Engineer: The target is a HEAT repeat domain-containing protein from Stappiaceae, with this sequence: MRMQLAQILRKWDGKDTAPLEHAYSSFATEPDFTVHLVELCEIEECERGATWLLKHYVAKSRSGLPEQLAARHAAFAPKLTDWEARLHFLQYFEHLQIPEHLEDPLRQMIDSGLTSENKFVRAWSHYALAVLAQRFPAHKSHAIETLERSDACETAGSVKVRIRKALEKLKV

The starting design is an 82-residue minibinder: MSRRERLRRVAQAVLDEVGEREARNGPDGPFAEVKRALERFLRERYGGEPPVRRFLERSRGARSWEELQAAARAELEAVRAA

A model of the two together, with the target as the first chain:
């Protein structure tokens, strides 16, 4: 399974999701599927597709990732190099259980995305900022100030919606 | 609530839904499939409310998120001017 997944992910063009959807259908019921996905996220050539499959899994699964596996993945996330892989992580971040010691490295990763030239990374970094602040309330005032400042300057509709959703999460 | 205010709220909700769908699907999902799902959602949620009907007309040939957002923004502006 892991070798077959790695081969599919290395060949993936980054655009056509049909091969990844097929891989999901073929392997998602296997007992170690999510363990293999997390391992494959740690391989640069596979990280874009592996994070896509994790996003797809979280969207379809009610149980999410086991706590230890989520912690391993979140610890690695600041080392993701591909912008789409980082985007996928930001999109499923709200569904992960995050250990306290990862607060600072994840906040630094999120902060770097707030000013990304890519509007999707910007949108989900703003939302992730609120997710983190709700989990670790010491940063809540800073998060609200940042979100309000960004809302005043932002022109992309997708980013503005995510900022407003982030503010609603923090109840401003 | 006045009819004008209701129509403005519907036009704003259309614009917000376009933004939300783009944020969730834009880089990964096939545009045509996501657009069809958006259209289905708007019809189910808001029925034949004039801002939805006119947005669907303005966006019929849209092939990008930018075009969908422009159509939704144009409808909101039209409702505000009326």

How does it sit on the target?

Analyst: Mostly through its first helix, where Asp16, Glu20 and Glu22 form salt bridges with the target's Arg164, Arg162 and Lys119, respectively. The backbone of binder Ala23 hydrogen-bonds to target Gln91 and Trp124. In the following loop, Pro27 rests against target Phe120, and from the fourth helix Glu66 also pairs with target Lys119. These structures and all effects on binding are computed, with no experimental test behind them.

Engineer: Would Glu22→His with Arg24→His likely compromise the binder's hold?

Analyst: Yes, likely severely. Glu22 pairs with target Lys119, while Arg24 lies against target Trp124, near the like charge of Arg162. The mutant has no reliable pose, so its contacts are unknown. A mostly neutral histidine would probably forfeit the salt bridge, but either substitution could be responsible.

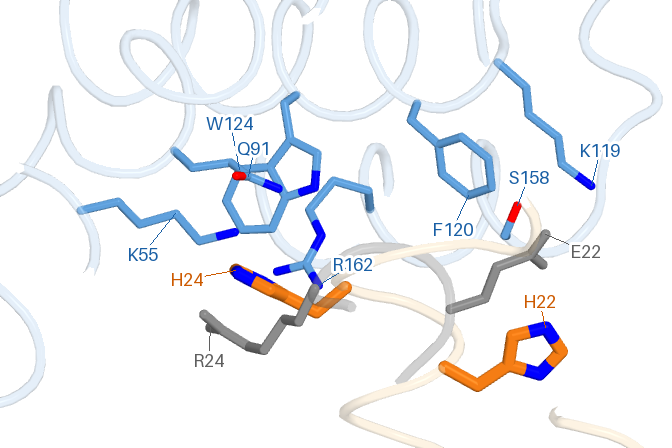
Glu22→His and Arg24→His, with old side chains gray, new ones orange and target residues blue, including Lys119, Phe120, Trp124 and Arg162. These views use one predicted model apiece and draw its polar contacts as dashes; the text follows the consensus of the predictions, so the two can differ.

Engineer: Would Glu22→Pro with Gln69→Arg hurt how the binder sticks?

Analyst: Yes, it's predicted to hurt badly, leaving no convincing placement. Proline removes the charge facing target Lys119 and may distort the first helix. Gln69, in the fourth helix, only grazes target Gly157 and Ser158, but arginine there would bring positive charge toward an already basic surface.

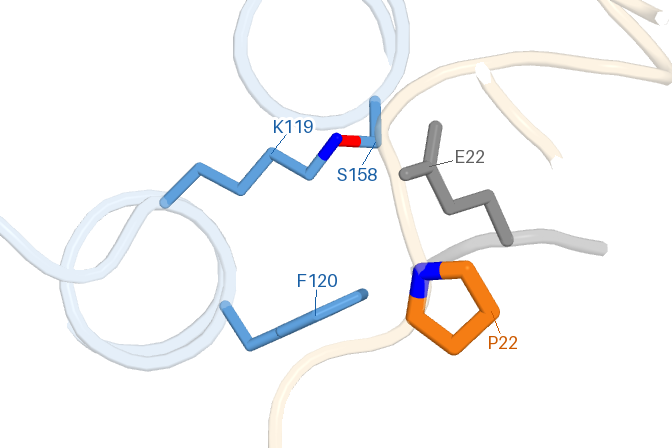
Glu22→Pro, laid onto the earlier design's pose, with target Lys119, Phe120 and Ser158.

Engineer: I'm curious whether Pro27→Ile with Gln69→Arg leaves the target bound more firmly than the starting design does.

Analyst: No, far less firmly in the prediction, and the pose is uncertain. Replacing Pro27 may loosen the loop that meets target Phe120. Arg69 appears in the previous mutant too, which makes it a suspect, though neither case isolates it.

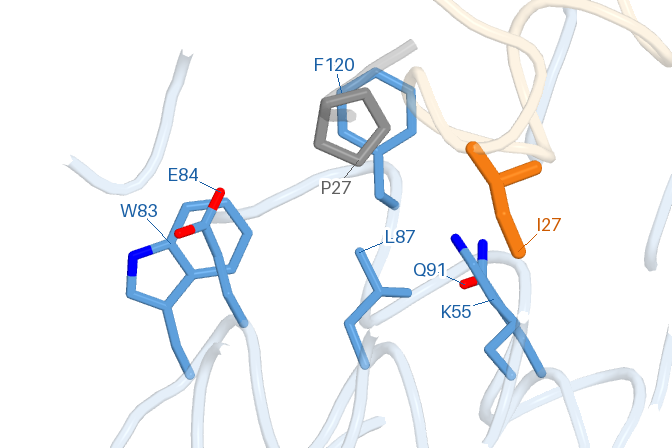
Pro27→Ile, laid onto the earlier design's pose, near target Trp83, Glu84, Leu87 and Phe120.

Engineer: Where does the mutant with Asp16→Ser and Glu20→Leu stand relative to the start?

Analyst: Far behind in predicted binding, with no dependable pose. Both first-helix acids lose the charge they need to pair with target Arg164 and Arg162. That suggests at least one of those salt bridges matters.

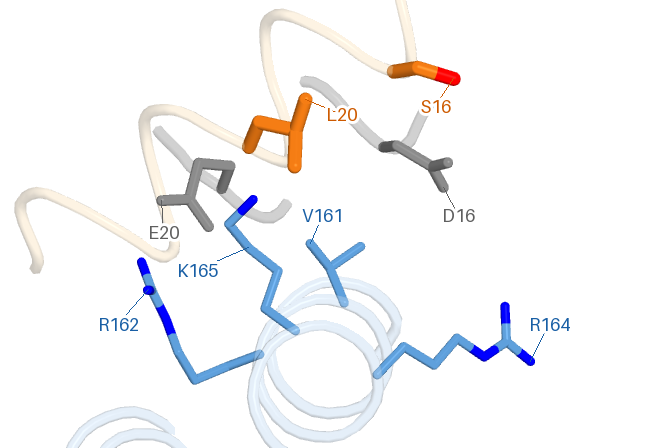
Asp16→Ser and Glu20→Leu beside target Val161, Arg162, Arg164 and Lys165.

Engineer: Can you tell me whether Ala23→Leu with Glu66→Lys damages the interface?

Analyst: Yes, binding likely suffers greatly, and the mutant can't be placed with confidence. Ala23 sits against target Arg162 with its backbone bonded to the target, so leucine may crowd it. Lys66 would also turn an attraction to target Lys119 into a repulsion.

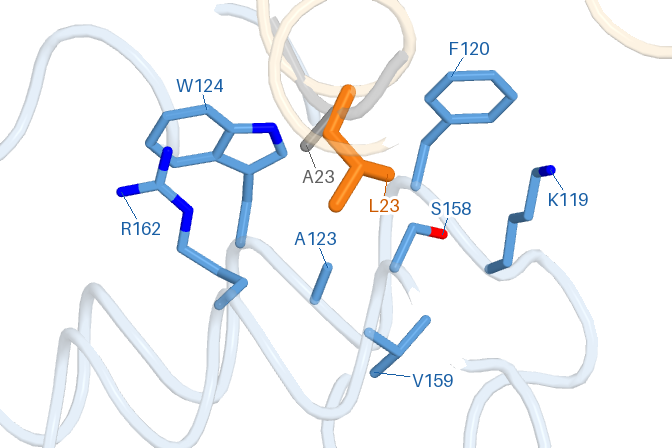
Ala23→Leu among target Phe120, Ala123, Trp124, Ser158 and Arg162.

Engineer: Would Gly26→His with Pro27→Lys likely compromise the hold?

Analyst: Yes, it would likely weaken it. In this loop, Gly26 only brushes target Phe120, while Pro27 rests on it. In the mutant, His26 takes over that contact, and Lys27 pairs with target Glu84 and hydrogen-bonds to the backbone of target Gly14. Binder Asp28 also leaves the like charge of Glu84. These apparent gains don't explain the decline; perhaps glycine and proline support a loop shape that fits better.

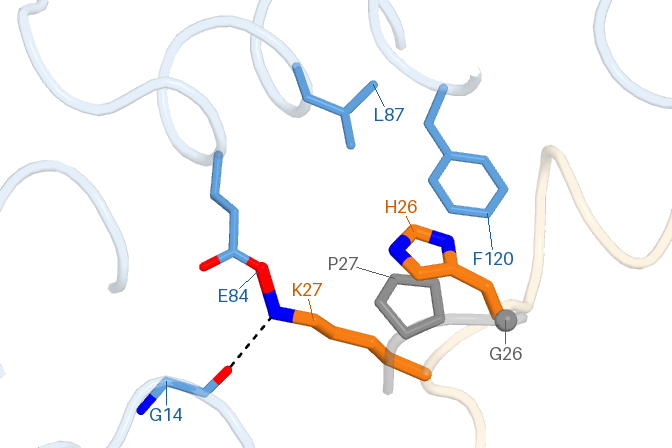
Gly26→His and Pro27→Lys, with the old binder laid onto the new pose, near target Gly14, Glu84, Leu87 and Phe120.

Engineer: Would Glu22→Asp with Ala23→Gly hurt how it sticks?

Analyst: Yes, it's predicted to hurt a great deal, and no clear pose emerges. Aspartate keeps the charge facing target Lys119 but has less reach. Glycine removes the methyl group next to target Arg162 and tends to destabilize helices. This mutant alone can't separate the two.

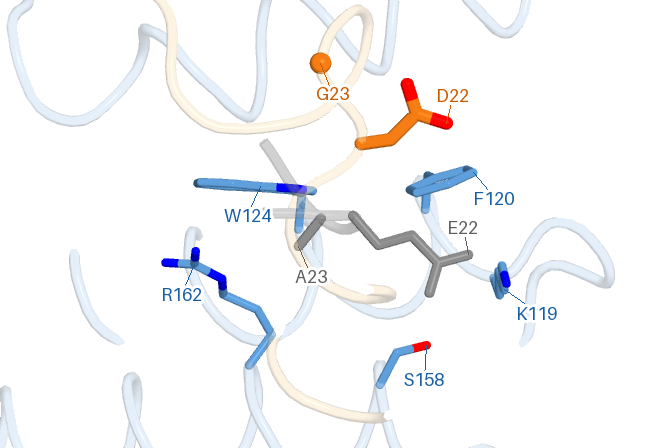
Glu22→Asp and Ala23→Gly with target Lys119, Phe120, Trp124, Ser158 and Arg162.

Engineer: I'm curious whether Glu20→Asp with Gln69→Glu leaves the target bound more firmly.

Analyst: Yes, more firmly, by prediction. Asp20 keeps the salt bridge to target Arg162 and adds contact with target Val161. Where Gln69 only skims the surface, Glu69 hydrogen-bonds to the backbone of target Gly157. Both acids plausibly suit this basic region, and either could supply the gain. This becomes the best design so far, and both substitutions carry forward.

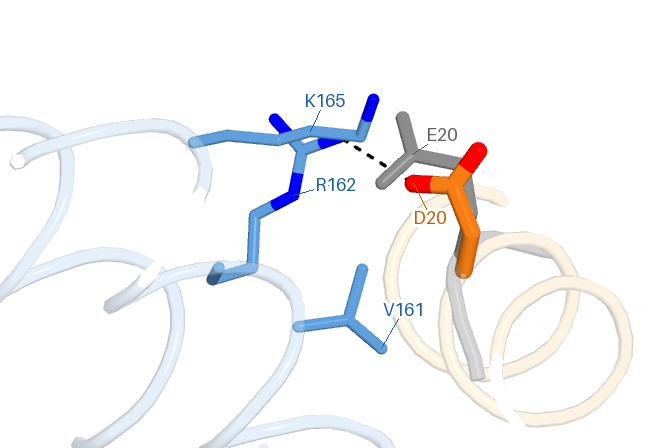
Glu20→Asp beside target Val161, Arg162 and Lys165.

Engineer: Where does Ala23→Phe with Glu69→Asp stand relative to that design?

Analyst: Far behind in predicted binding, without a trustworthy pose. A phenyl ring may not fit where Ala23 approaches target Trp124 and Arg162, and the shorter Asp69 may not reach the backbone of target Gly157.

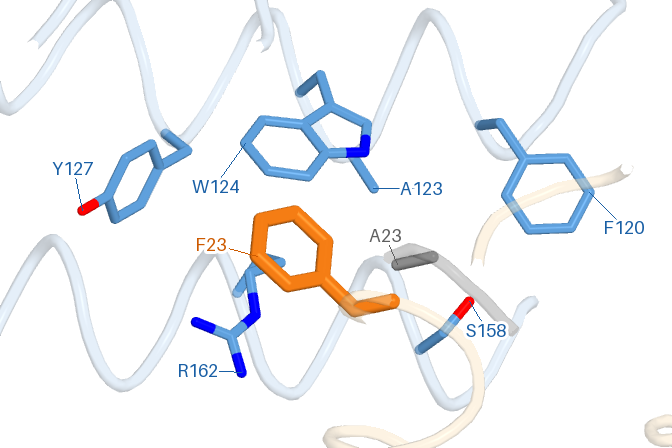
Ala23→Phe among target Phe120, Trp124, Tyr127, Ser158 and Arg162.

Engineer: Can you tell me whether Asp28→Thr with Trp65→Phe damages the interface?

Analyst: No, binding likely holds at about the same level. Thr28 removes a negative loop charge near target Glu84 and makes only glancing contact with that residue and target Gly14. Neither side chain at fourth-helix position 65 steadily touches the target. Binder Glu69 loses its hydrogen bond to target Gly157, so a gain and a loss may cancel. Neither substitution is kept.

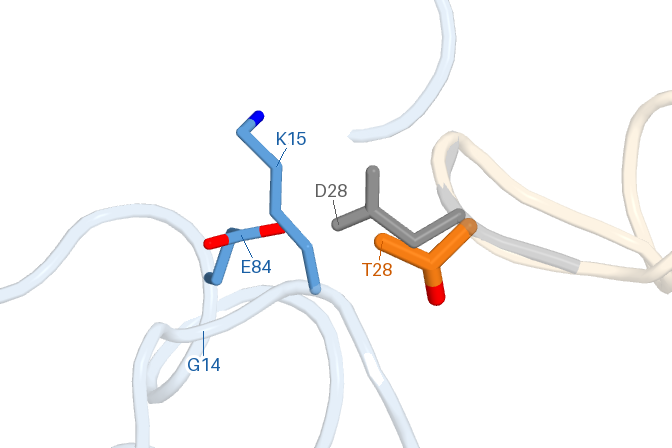
Asp28→Thr near target Gly14, Lys15 and Glu84.

Engineer: Would Glu22→Asp with Val52→Ala likely compromise the hold?

Analyst: Unlikely; the hold is predicted to tighten. Asp22 retains the salt bridge to target Lys119 and the contact with Ser158, while giving up target Phe120. Position 52, in the third helix, has no lasting target contact before or after. The contacts don't explain the gain or assign the credit. Both substitutions join the best design so far. Since Asp22 is tolerated here, Gly23 looks the likelier problem in the earlier pairing, although the rest of the binder differs.

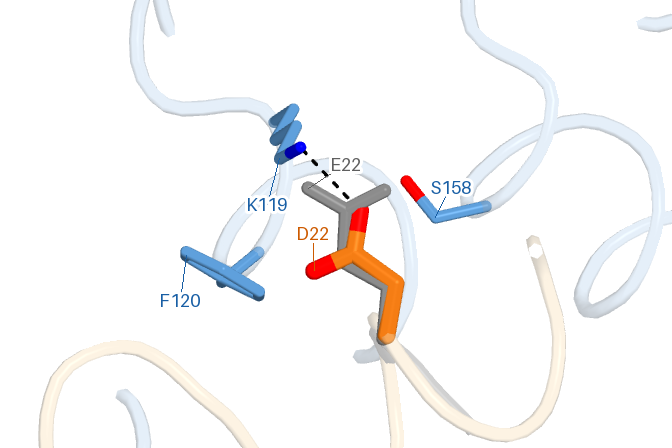
Glu22→Asp beside target Lys119, Phe120 and Ser158.

Engineer: Would Asp20→Trp with Gly26→Asn hurt how this binder sticks?

Analyst: Yes, it's predicted to hurt severely, and the placement becomes uncertain. Asp20 now lies against target Val161 and Lys165 while pairing with Arg162, and tryptophan replaces that compact acid with uncharged bulk. Asn26 may also disturb the loop beside target Phe120.

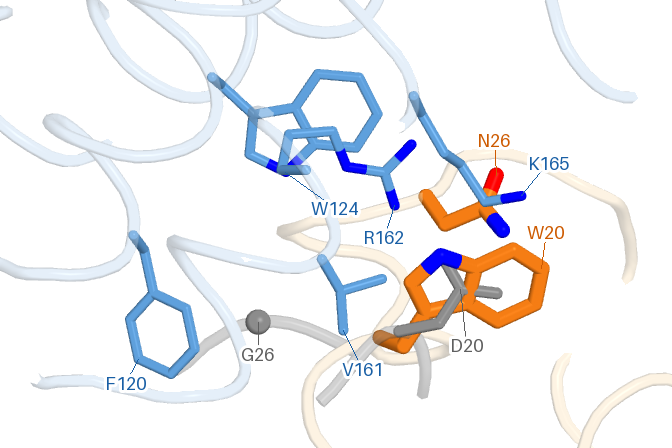
Asp20→Trp and Gly26→Asn with target Phe120, Trp124, Val161, Arg162 and Lys165.

Engineer: I'm curious whether Gln12→Met with Ala23→Ile leaves the target bound more firmly than the best design so far does.

Analyst: No, less firmly, as modeled. In the first helix, Met12 loses the faint contact Gln12 has with target Arg164. Ile23 keeps the backbone hydrogen bond to target Trp124 and presses against target Lys119, Phe120, Ala123, Trp124, Ser158 and Arg162. Yet the binder loses Glu66's salt bridge, Glu69's hydrogen bond and Asp22's contact with target Ser158. The larger side chain may gain local contact at the expense of the fit elsewhere.

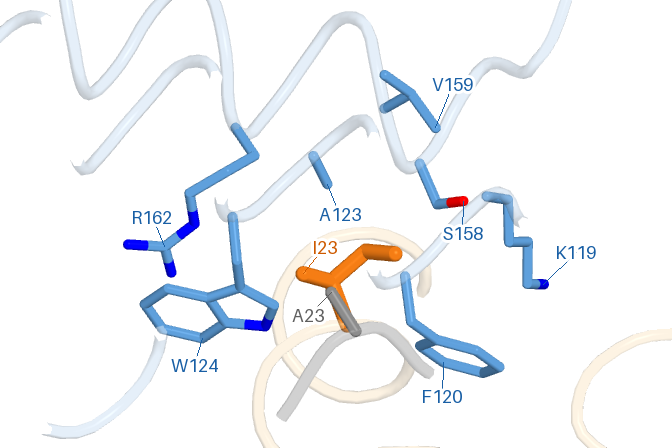
Ala23→Ile among target Lys119, Phe120, Ala123, Trp124, Ser158 and Arg162.

Engineer: Where does Val34→Ile with Glu66→Asp stand relative to the best design so far?

Analyst: Behind it in predicted binding. Position 34, in the second helix, has no steady target contact either way. Asp66 still pairs with target Lys119, and binder Ala23 gains contact with target Ser158, so the contacts offer no clear cause. Poorer salt-bridge geometry or altered packing within the binder are possibilities.

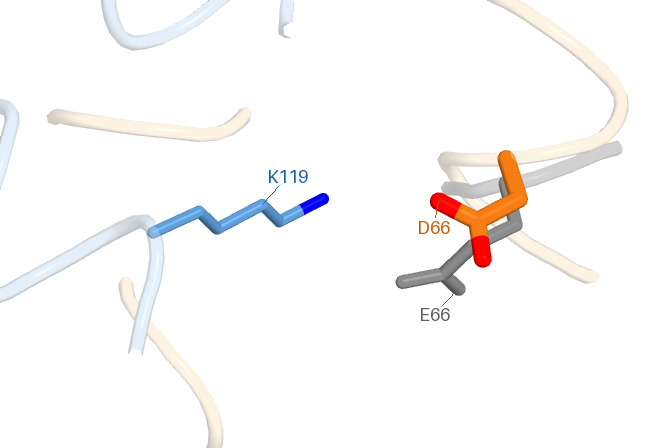
Glu66→Asp beside target Lys119.

Engineer: Can you tell me whether Asp16→Leu with Ala23→Val damages the interface?

Analyst: Yes, binding likely suffers greatly. Leu16 still touches target Val161 and lies against Arg164, but the salt bridge to that arginine is gone. Val23 keeps its backbone hydrogen bond and adds packing against target Trp124, Ser158 and Arg162. The lost charge pair could be responsible, as could a branched side chain in a tight helical position.

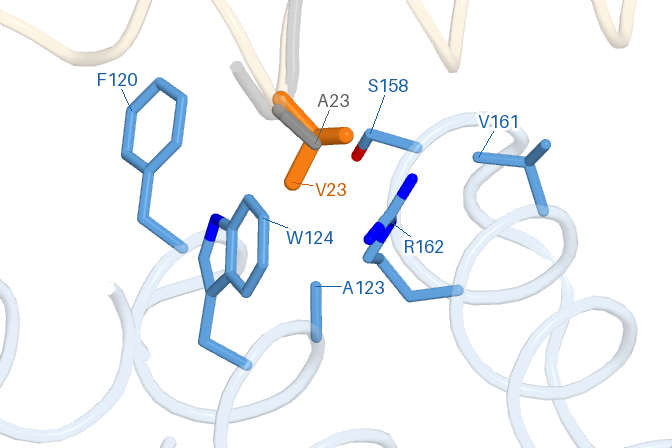
Ala23→Val among target Phe120, Trp124, Ser158 and Arg162.

Engineer: Would Asp28→Asn with Glu69→Gln likely compromise the hold?

Analyst: Yes, it would likely loosen it. Asn28 removes the like charge near target Glu84 and hydrogen-bonds to the backbone of target Gly14, and binder Ala23 gains contact with target Ser158. Gln69, however, loses the bond to target Gly157 and only grazes that residue, Thr155 and Ala156. This fits a preference for glutamate at 69 without proving it, since the Thr28 mutant loses the same bond at no net cost.

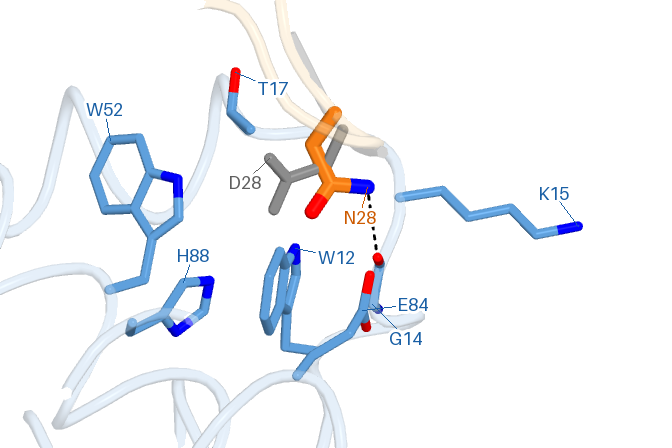
Asp28→Asn near target Trp12, Gly14, Glu84 and His88.

Engineer: Which design comes out best overall?

Analyst: The one carrying Glu20→Asp, Glu22→Asp, Val52→Ala and Gln69→Glu. It is predicted to bind far better than the start, with a confidently modeled interface.

Its sequence is: MSRRERLRRVAQAVLDEVGDRDARNGPDGPFAEVKRALERFLRERYGGEPPARRFLERSRGARSWEELEAAARAELEAVRAA

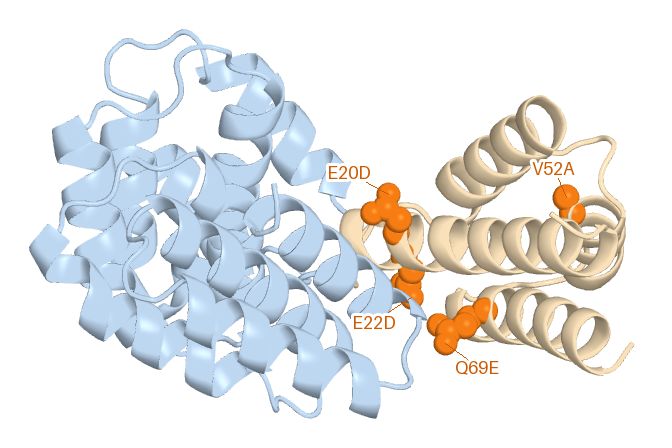
The whole final complex, with the target pale blue, the binder pale orange and side chains that differ from the start as orange spheres.

Engineer: What does this target want from a binder?

Analyst: The predictions favor acids facing its basic residues: binder Asp16 with target Arg164, Asp20 with Arg162, and both Asp22 and Glu66 with Lys119. Length seems to matter by position, with aspartate favored at 20 and 22 and glutamate at 66 and 69. Binder Glu69 and Arg73 hydrogen-bond to the target backbone at Gly157 and Thr155, respectively.

They also favor a small alanine at binder position 23, its backbone bonded to target Trp124, with binder Arg24 resting on the same tryptophan. The binder's loop does best with Gly26 and Pro27, the proline lying against target Trp83, Leu87 and Phe120.

The predictions argue against neutralizing or reversing those acids, replacing that glycine and proline, or making position 23 larger or smaller, even when contacts multiply. Because the substitutions all come in pairs, each preference at a single position remains an inference.